# Tuning a nanobody against a halobacterial DUF1918 protein

The target, a DUF1918 domain-containing protein from Halobacteria: MAEFSTGDTVRIDIPDETDPDHDSYHGGHGRIIDVVKGEITTITGEQIEEPRYRIRLSDGEELELPAHAIRPPIQ

The starting nanobody: QVQLVESGGGLVQAGASLRLSCAASGSAFNDPNAVLGWYRQAPGKQRELVAAIASADGTTNYADSVKGRFTISRDRAKNMVYLQMNSLKPEDTAVYYCNFALLGATLIRQSWGQGTQVTVSS

Folding the sequences together gives this model.
């Protein structure tokens, strides 16, 4: 799996069309602003198996995604 | 987008109390998938979770360092979130941020306030 760092541009990959986030975000691009693990990643205190990434979109919206939902940008 | 405005920060002595307030706007504030919270960030450190309250059932979560001293609460009618901070210590010094997180199936949408400074002198 590709690993990403703060400052990287990434593409959002939510291919399941039944996912409510698909239509709004799939294929969009953002920039990684933080890499989050463990208690830091969840406001509910959940422990997670893989790192999550905090990204910022061009309109300023901030999202947190699991590693499997981001991909390298399309050139 | 939910807009968030914090208030109530200040300079206090160790052992004192402060109450932080967060005014939220937007219709999503009462979404059952929403989680409201407070984070803090001291200079040179990562932003860390302090307290959170789930919109659906009011379940709370606290960082170990603040358990027993801090209490998160909300007023649904006024779209307010509060953090009551008791027995303050110098290590609680930080900028405190209100956070709105909307939990989706895959991603979490997040909004942040501007921050309010809390400084605890020994």
């Amino acid at each position: 799996m590709a690993e990403f760092s703060t400052g990287d541009t990434v593409r959002i990959d939510i291919p399941d069309e039944t996912d409510p986030d698909h239509d709004s975000y799939h294929g969009g691009h953002g920039r990684i602003i933080d890499v989050v693990k463990g208690e830091i990643t969840t406001i509910t205190g959940e422990q997670i198996e893989e790192p999550r990434y905090r990204i910022r979109l061009s309109d300023g919206e901030e999202l947190e995604l699991p590693a499997h939902a981001i991909r390298p940008p399309i050139q | 987008q939910v807009q968030l405005v914090e208030s109530g920060g200040g300079l206090v002595q160790a052992g004192a109390s402060l109450r932080l307030s967060c005014a939220a706007s937007g219709s999503a504030f009462n979404d059952p998938n929403a989680v409201l919270g407070w984070y803090r960030q001291a200079p040179g450190k990562q932003r860390e979770l302090v307290a959170a309250i789930a919109s659906a059932d009011g379940t709370t979560n606290y960082a170990d360092s603040v358990k027993g001293r801090f209490t998160i609460s909300r007023d649904r009618a006024k779209n307010m979130v509060y953090l009551q901070m008791n027995s303050l210590k110098p290590e609680d010094t930080a900028v405190y941020y209100c956070n709105f997180a909307l939990l989706g199936a895959t991603l979490i949408r997040q909004s942040w306030g501007q921050g309010t400074q809390v400084t605890v002198s020994s």

The site spans the target's Glu61–Pro66 strand, its acidic Asp16–Asp21 loop, nearby Ile14 and Tyr25, and a helical stretch around Ile43. The nanobody's CDR3 loop runs along the strand, while CDR1, CDR2 and framework residues meet the helix.

Every structure and binding effect here is computed, not measured. Numbering is sequential along each chain rather than by an antibody scheme. All replacements are in the binder, and each candidate is made from and compared with the parent, the best design so far.

## Candidate 1

Q: What follows from changing CDR3 alanine 101 to glutamate, threonine 106 to leucine, leucine 107 to tryptophan and glutamine 110 to asparagine?

A: A large predicted loss, with no reliable pose. In the parent, Ala101 touches target Ile43, and Leu107 nestles against target Tyr25, Leu63 and Leu65. Charge or extra bulk may suit these hydrophobic spots badly, but no replacement is tested alone.

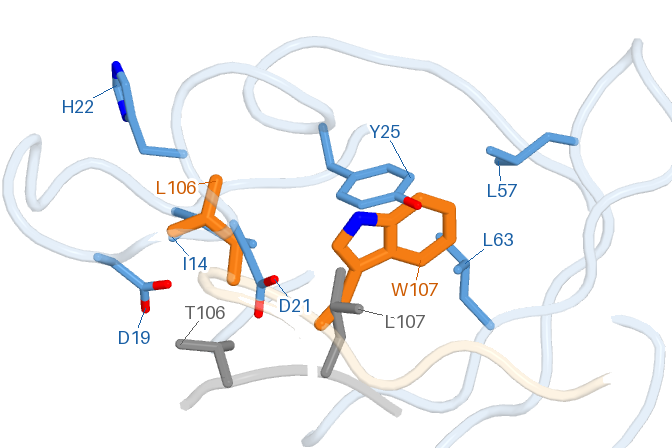
Leu106 and Trp107 laid onto the parent's pose near target Ile14, Asp19 and Tyr25, with old side chains gray, new ones orange and target residues blue. Only one of the repeated predictions is pictured each time, with dashes for its possible hydrogen bonds; the discussion ignores those that don't recur across predictions.

## Candidate 2

Q: What about glycine 37 to tryptophan in CDR1, with threonine 106 to arginine, arginine 109 to leucine and glutamine 110 to asparagine?

A: Predicted binding is much weaker, and the placement is uncertain. The parent's Arg109 hydrogen-bonds to target Tyr25 and forms a salt bridge with target Glu61. Leucine can do neither, which may contribute.

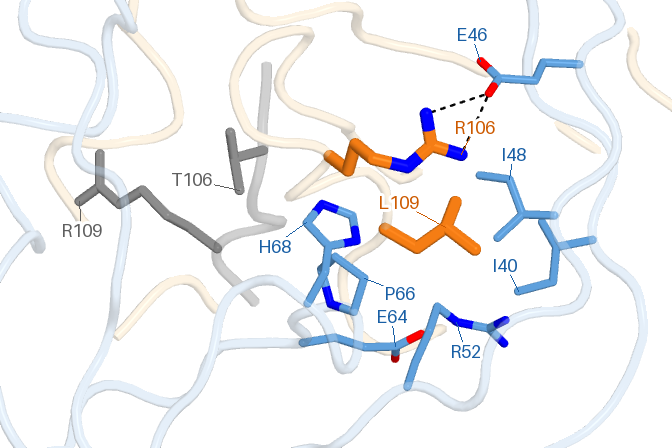
Arg106 and Leu109, shown with target Arg52, Glu64 and Pro66.

## Candidate 3

Q: How do threonine 106 to histidine, leucine 107 to alanine, isoleucine 108 to alanine and arginine 109 to glutamate fare?

A: This is a far poorer predicted binder, without a dependable pose. The alanines remove packing surface, and Glu109 would put a negative charge beside target Glu61. Either could be costly.

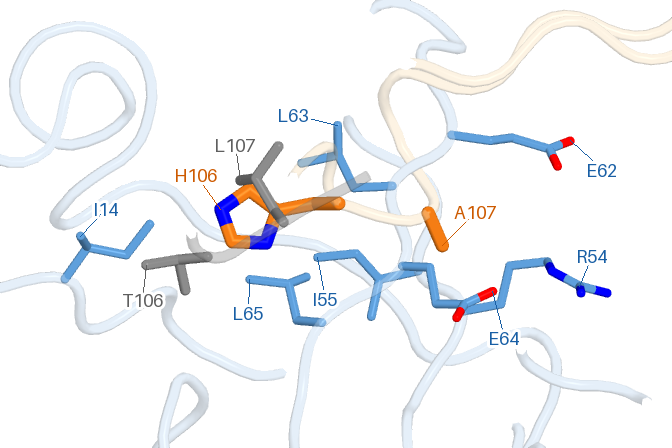
His106 and Ala107 laid onto the parent's pose, with target Ile14, Leu63 and Leu65.

## Candidate 4

Q: What comes of valine 35 to isoleucine in CDR1, plus leucine 103 to proline, alanine 105 to proline and glutamine 110 to leucine?

A: A predicted gain, making this the parent. Ile35 reaches target Thr44 as well as Ile43. Pro105 rests on target Asp19 and Pro20, which alanine only grazed. Leu110 keeps the backbone hydrogen bond to target Glu62 and adds packing there and on target Arg54. These additions may outweigh the contacts lost at binder positions 103 and 39.

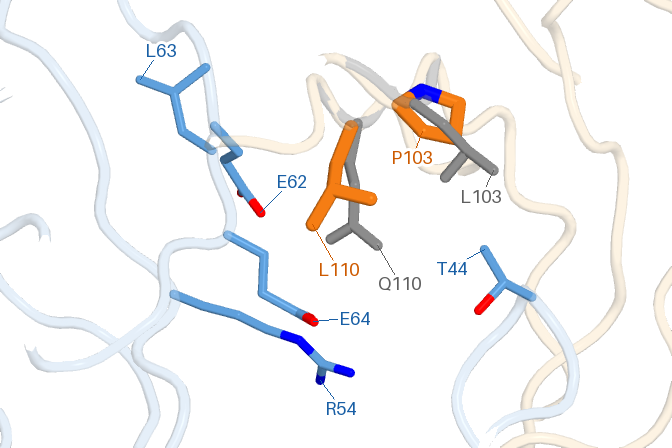
Leu110 and Pro103, with target Thr44, Arg54 and Glu62.

## Candidate 5

Q: What happens with isoleucine 35 to valine, alanine 54 to proline in CDR2, proline 105 to arginine and leucine 110 to arginine?

A: Predicted binding is weaker. Arg105 and Arg110 form salt bridges with target Asp16 and Glu64, respectively, but packing is lost at positions 35 and 110, and binder Arg47 now lies near the like-charged target Arg54. New salt bridges do not guarantee a net benefit.

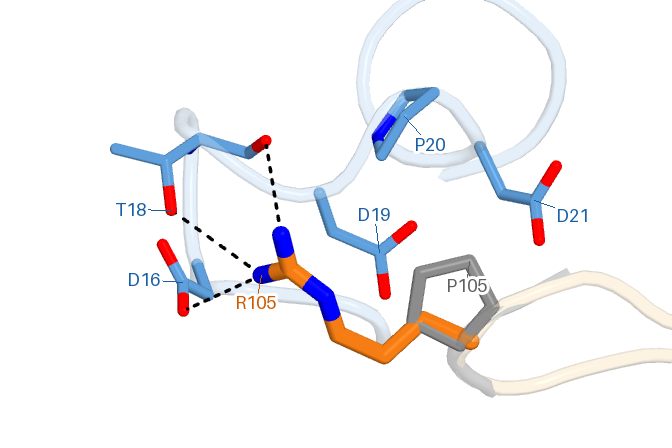
Arg105 beside target Asp16, Thr18 and Asp19.

## Candidate 6

Q: Does changing only proline 105 to leucine matter?

A: Predicted binding is essentially unchanged, and the parent stays. Leucine keeps the contact with target Asp19 but not Pro20, suggesting that neither that contact nor proline's rigidity is critical.

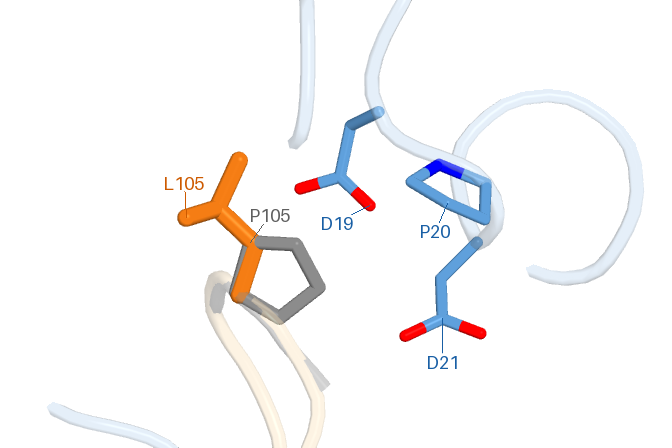
Leu105 with target Asp19, Pro20 and Asp21.

## Candidate 7

Q: What is the effect of asparagine 99 to leucine, alanine 101 to serine, isoleucine 108 to alanine and leucine 110 to lysine, all in CDR3?

A: The predicted loss is large. Leu99 gains packing on target Ile43 and Lys110 pairs with target Glu64. However, Ser101 leaves Ile43, Ala108 keeps only its backbone bond to Glu64, and binder Arg109 slips off target Leu63. Thinner packing is a plausible cause.

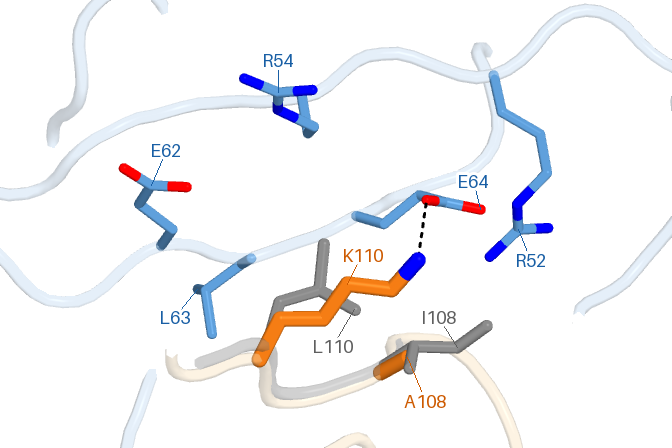
Lys110 and Ala108, with target Arg54, Glu62 and Glu64.

## Candidate 8

Q: How does leucine 110 to tyrosine do alone?

A: It gives a poorer predicted binder. Tyrosine keeps the backbone bond to target Glu62, leaves target Arg54, and both packs against and hydrogen-bonds to target Glu64. These contacts do not clearly explain the loss.

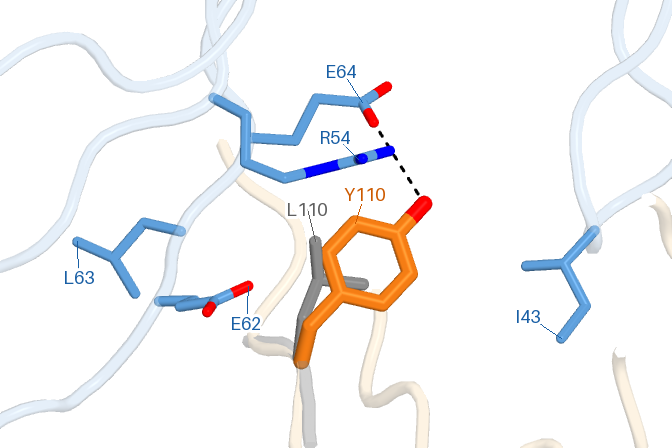
Tyr110 near target Arg54, Glu62 and Glu64.

## Candidate 9

Q: What does leucine 107 to arginine do?

A: Predicted binding becomes much weaker. Arginine forms a salt bridge with target Asp21 but gives up leucine's packing on target Ile14 and Tyr25. The pose shifts, and binder Ile108 loses its backbone bond to target Glu64. This largely hydrophobic pocket seems ill suited to a long, charged side chain.

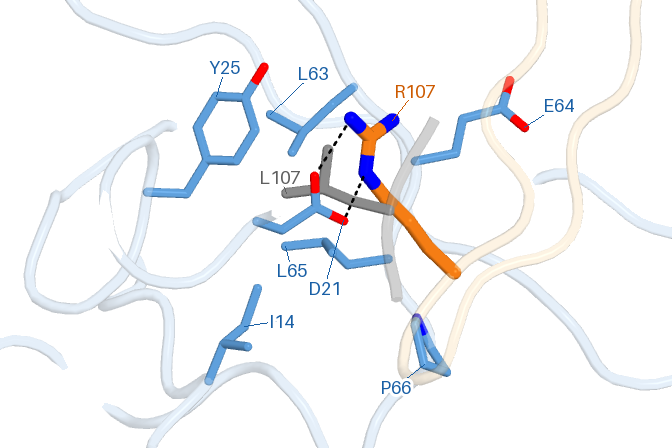
Arg107 among target Ile14, Asp21, Tyr25, Leu63 and Leu65.

## Candidate 10

Q: What results from isoleucine 35 to methionine, alanine 52 to isoleucine and asparagine 61 to histidine (both CDR2), and threonine 106 to leucine?

A: There is no clear predicted change, so the parent stands. Leu106 trades a hydrogen bond to target Asp19 for wider packing on target Pro66, His68 and Ala69. Ile52 gains target Thr44, while Met35 and His61 make little or no contact. The effects may cancel.

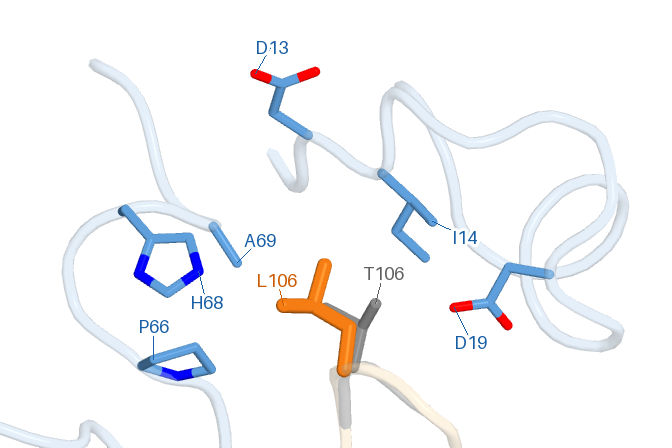
Leu106 with target Ile14, Pro66, His68 and Ala69.

## Candidate 11

Q: What about threonine 59 to asparagine in CDR2, proline 103 to leucine, proline 105 to arginine and leucine 110 to tyrosine?

A: This is a better predicted binder and becomes the parent. Leu103 regains target Thr44. Arg105 forms a salt bridge with target Asp16 and hydrogen bonds with target Thr18. Tyr110 bonds to target Glu64, this time retaining the packing on target Arg54, and Asn59 makes no lasting contact. Tyrosine alone was unfavorable, so its partners probably supply the gain or change its fit.

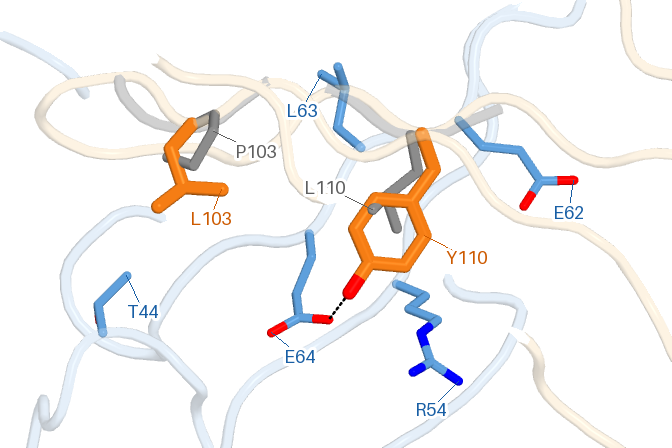
Tyr110 and Leu103, with target Thr44, Arg54 and Glu64.

## Candidate 12

Q: What happens on returning arginine 105 to proline?

A: A predicted loss. Proline touches target Asp19 and Pro20 but cannot make the bonds to target Asp16 and Thr18. This single replacement shows that arginine helps in this parent, probably by complementing the acidic loop.

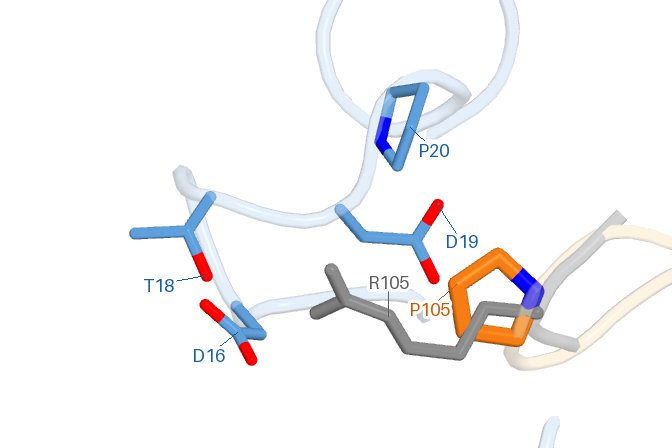
Pro105 with target Asp16, Thr18, Asp19 and Pro20.

## Candidate 13

Q: How do threonine 60 to isoleucine and asparagine 61 to glycine in CDR2 combine with arginine 105 to glycine and threonine 106 to aspartate?

A: Predicted binding is weaker. Gly105 swaps arginine's bonds for a backbone bond to target Asp21, and Asp106 loses target Ile14 and Asp19. Positions 60 and 61 hardly touch the target before or after, so the weakened hold on the acidic loop is the likelier cause.

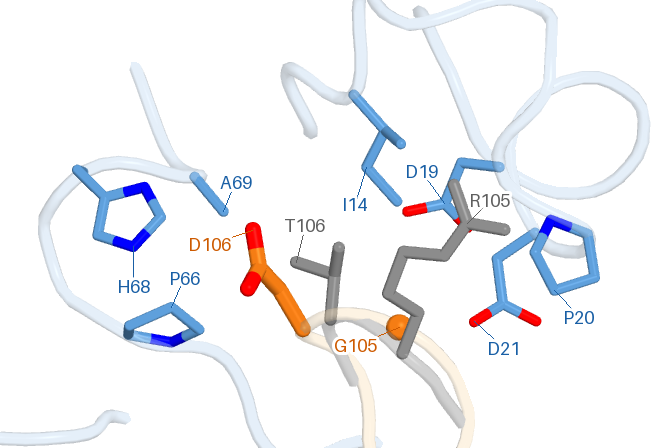
Asp106 and Gly105 near target Ile14, Asp19, Asp21 and Pro66.

## Candidate 14

Q: What follows from leucine 103 to glutamate, arginine 105 to lysine, isoleucine 108 to phenylalanine and tyrosine 110 to tryptophan?

A: The result is a much poorer predicted binder with no trustworthy pose. The parent's residues 108 and 110 pair backbone to backbone with target Glu64 and Glu62. Larger rings might disturb that pairing, though the cause cannot be isolated.

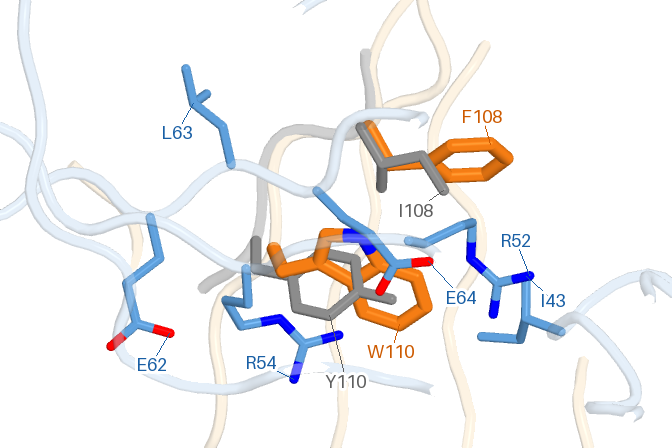
Trp110 and Phe108, with target Arg54, Glu62 and Glu64.

## Candidate 15

Q: What comes of asparagine 61 to leucine, leucine 103 to glutamine, threonine 106 to isoleucine and arginine 109 to histidine?

A: A large predicted loss. His109 still contacts target Tyr25 and Leu63 and bonds to target Asp21, but lacks the salt bridge to target Glu61. Ile106 cannot hydrogen-bond to target Asp19 as threonine did, Gln103 leaves target Thr44, and Leu61 touches nothing steadily. These losses may add up.

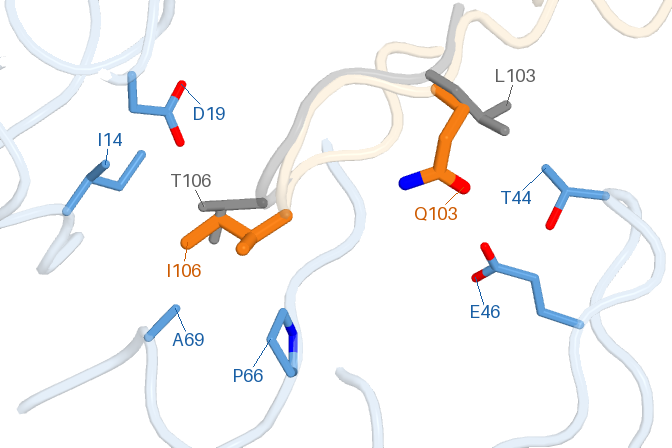
Ile106 and Gln103, with target Ile14, Asp19, Thr44 and Glu46.

## Candidate 16

Q: How do alanine 52 to glutamine, leucine 103 to isoleucine, arginine 109 to leucine and tyrosine 110 to phenylalanine fare?

A: Predicted binding is far weaker. Leu109 keeps target Leu63 but loses target Tyr25 and Glu61. Phe110 lacks the hydroxyl that bonded to target Glu64, and positions 52 and 103 lose their packing. Every candidate that replaces Arg109 fares badly, although none changes it alone.

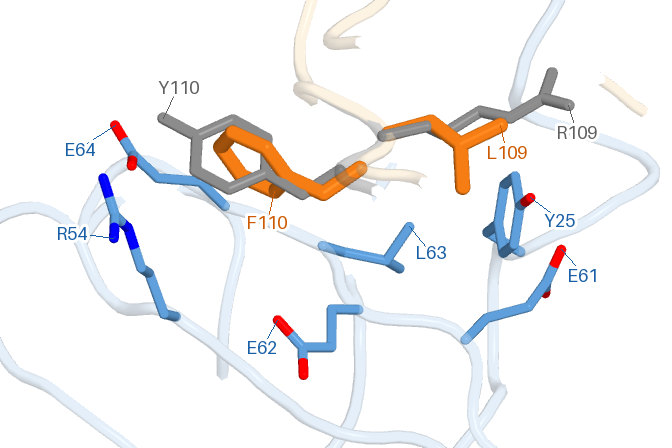
Phe110 and Leu109, with target Tyr25, Glu61, Leu63 and Glu64.

## Candidate 17

Q: Does leucine 107 to isoleucine make a difference?

A: Yes, it brings a predicted loss. Both isomers touch target Ile14, Asp21, Tyr25, Leu63 and Leu65, so the contacts offer no explanation. Isoleucine branches closer to the backbone and may fit the pocket less well.

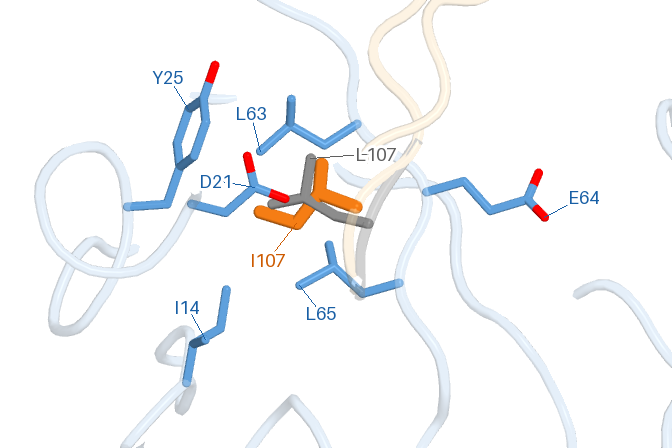
Ile107 among target Ile14, Tyr25, Leu63 and Leu65.

## Candidate 18

Q: What does tyrosine 110 to histidine do?

A: Predicted binding is stronger, and this becomes the parent. Histidine keeps the backbone bond to target Glu62 and the hydrogen bond to target Glu64, while shedding tyrosine's packing. A smaller polar ring may sit more comfortably beside these glutamates, though the contacts alone do not explain the gain.

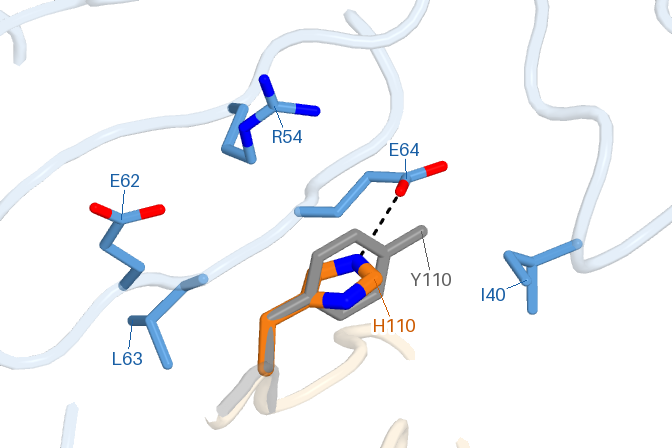
His110 with target Arg54, Glu62 and Glu64.

## Candidate 19

Q: What is the effect of threonine 60 to isoleucine alone?

A: Predicted binding stays about level, and the parent is retained. Either side chain only brushes target Ile43, so this CDR2 position appears peripheral.

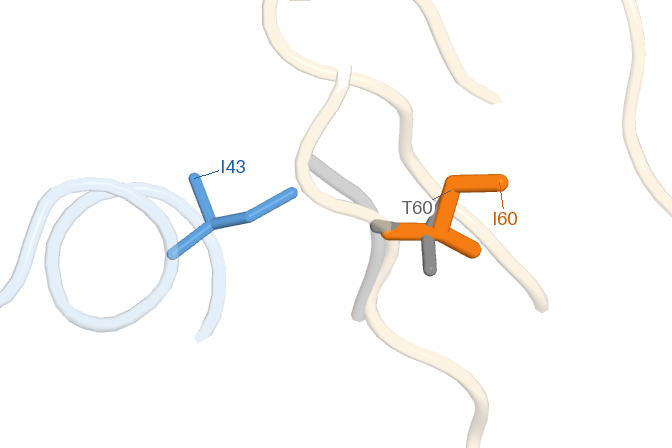
Ile60 near target Ile43.

## The resulting design

The best design overall is candidate 18: QVQLVESGGGLVQAGASLRLSCAASGSAFNDPNAILGWYRQAPGKQRELVAAIASADGNTNYADSVKGRFTISRDRAKNMVYLQMNSLKPEDTAVYYCNFALLGRTLIRHSWGQGTQVTVSS

It differs from the start at Ile35, Asn59, Arg105 and His110, and is a far better predicted binder with a confidently modelled interface.

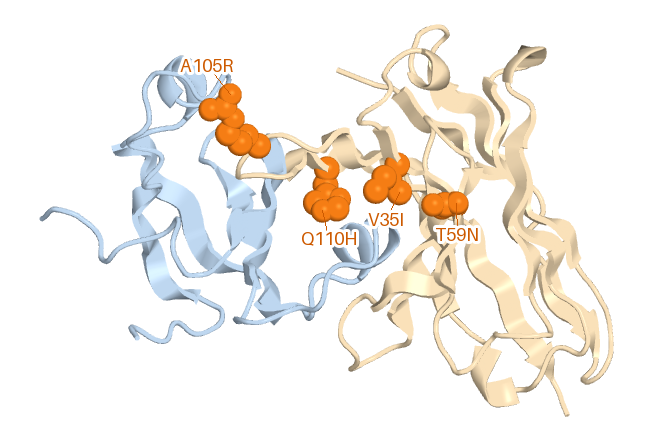
The final complex, with the target pale blue, the binder pale orange and side chains that differ from the start as orange spheres.

## What this target wants

The predictions favor a CDR3 that pairs with the target strand through the backbones of binder residues 108 and 110. Leucine suits position 107, in the pocket formed by target Ile14, Tyr25, Leu63 and Leu65. Arginine is favored at 105, facing target Asp16 and Thr18, and apparently at 109, facing target Tyr25 and Glu61. At 110, histidine is preferred to tyrosine beside target Glu64.

Binder Thr106 combines packing with a hydrogen bond to target Asp19, though leucine may be tolerated there. Binder Ile35 and Ile108 supply hydrophobic contact with the target's helical stretch, but their benefit is not isolated.

The predictions argue against arginine or isoleucine at 107 and, less directly, against replacing Arg109 or trading away packing for extra salt bridges.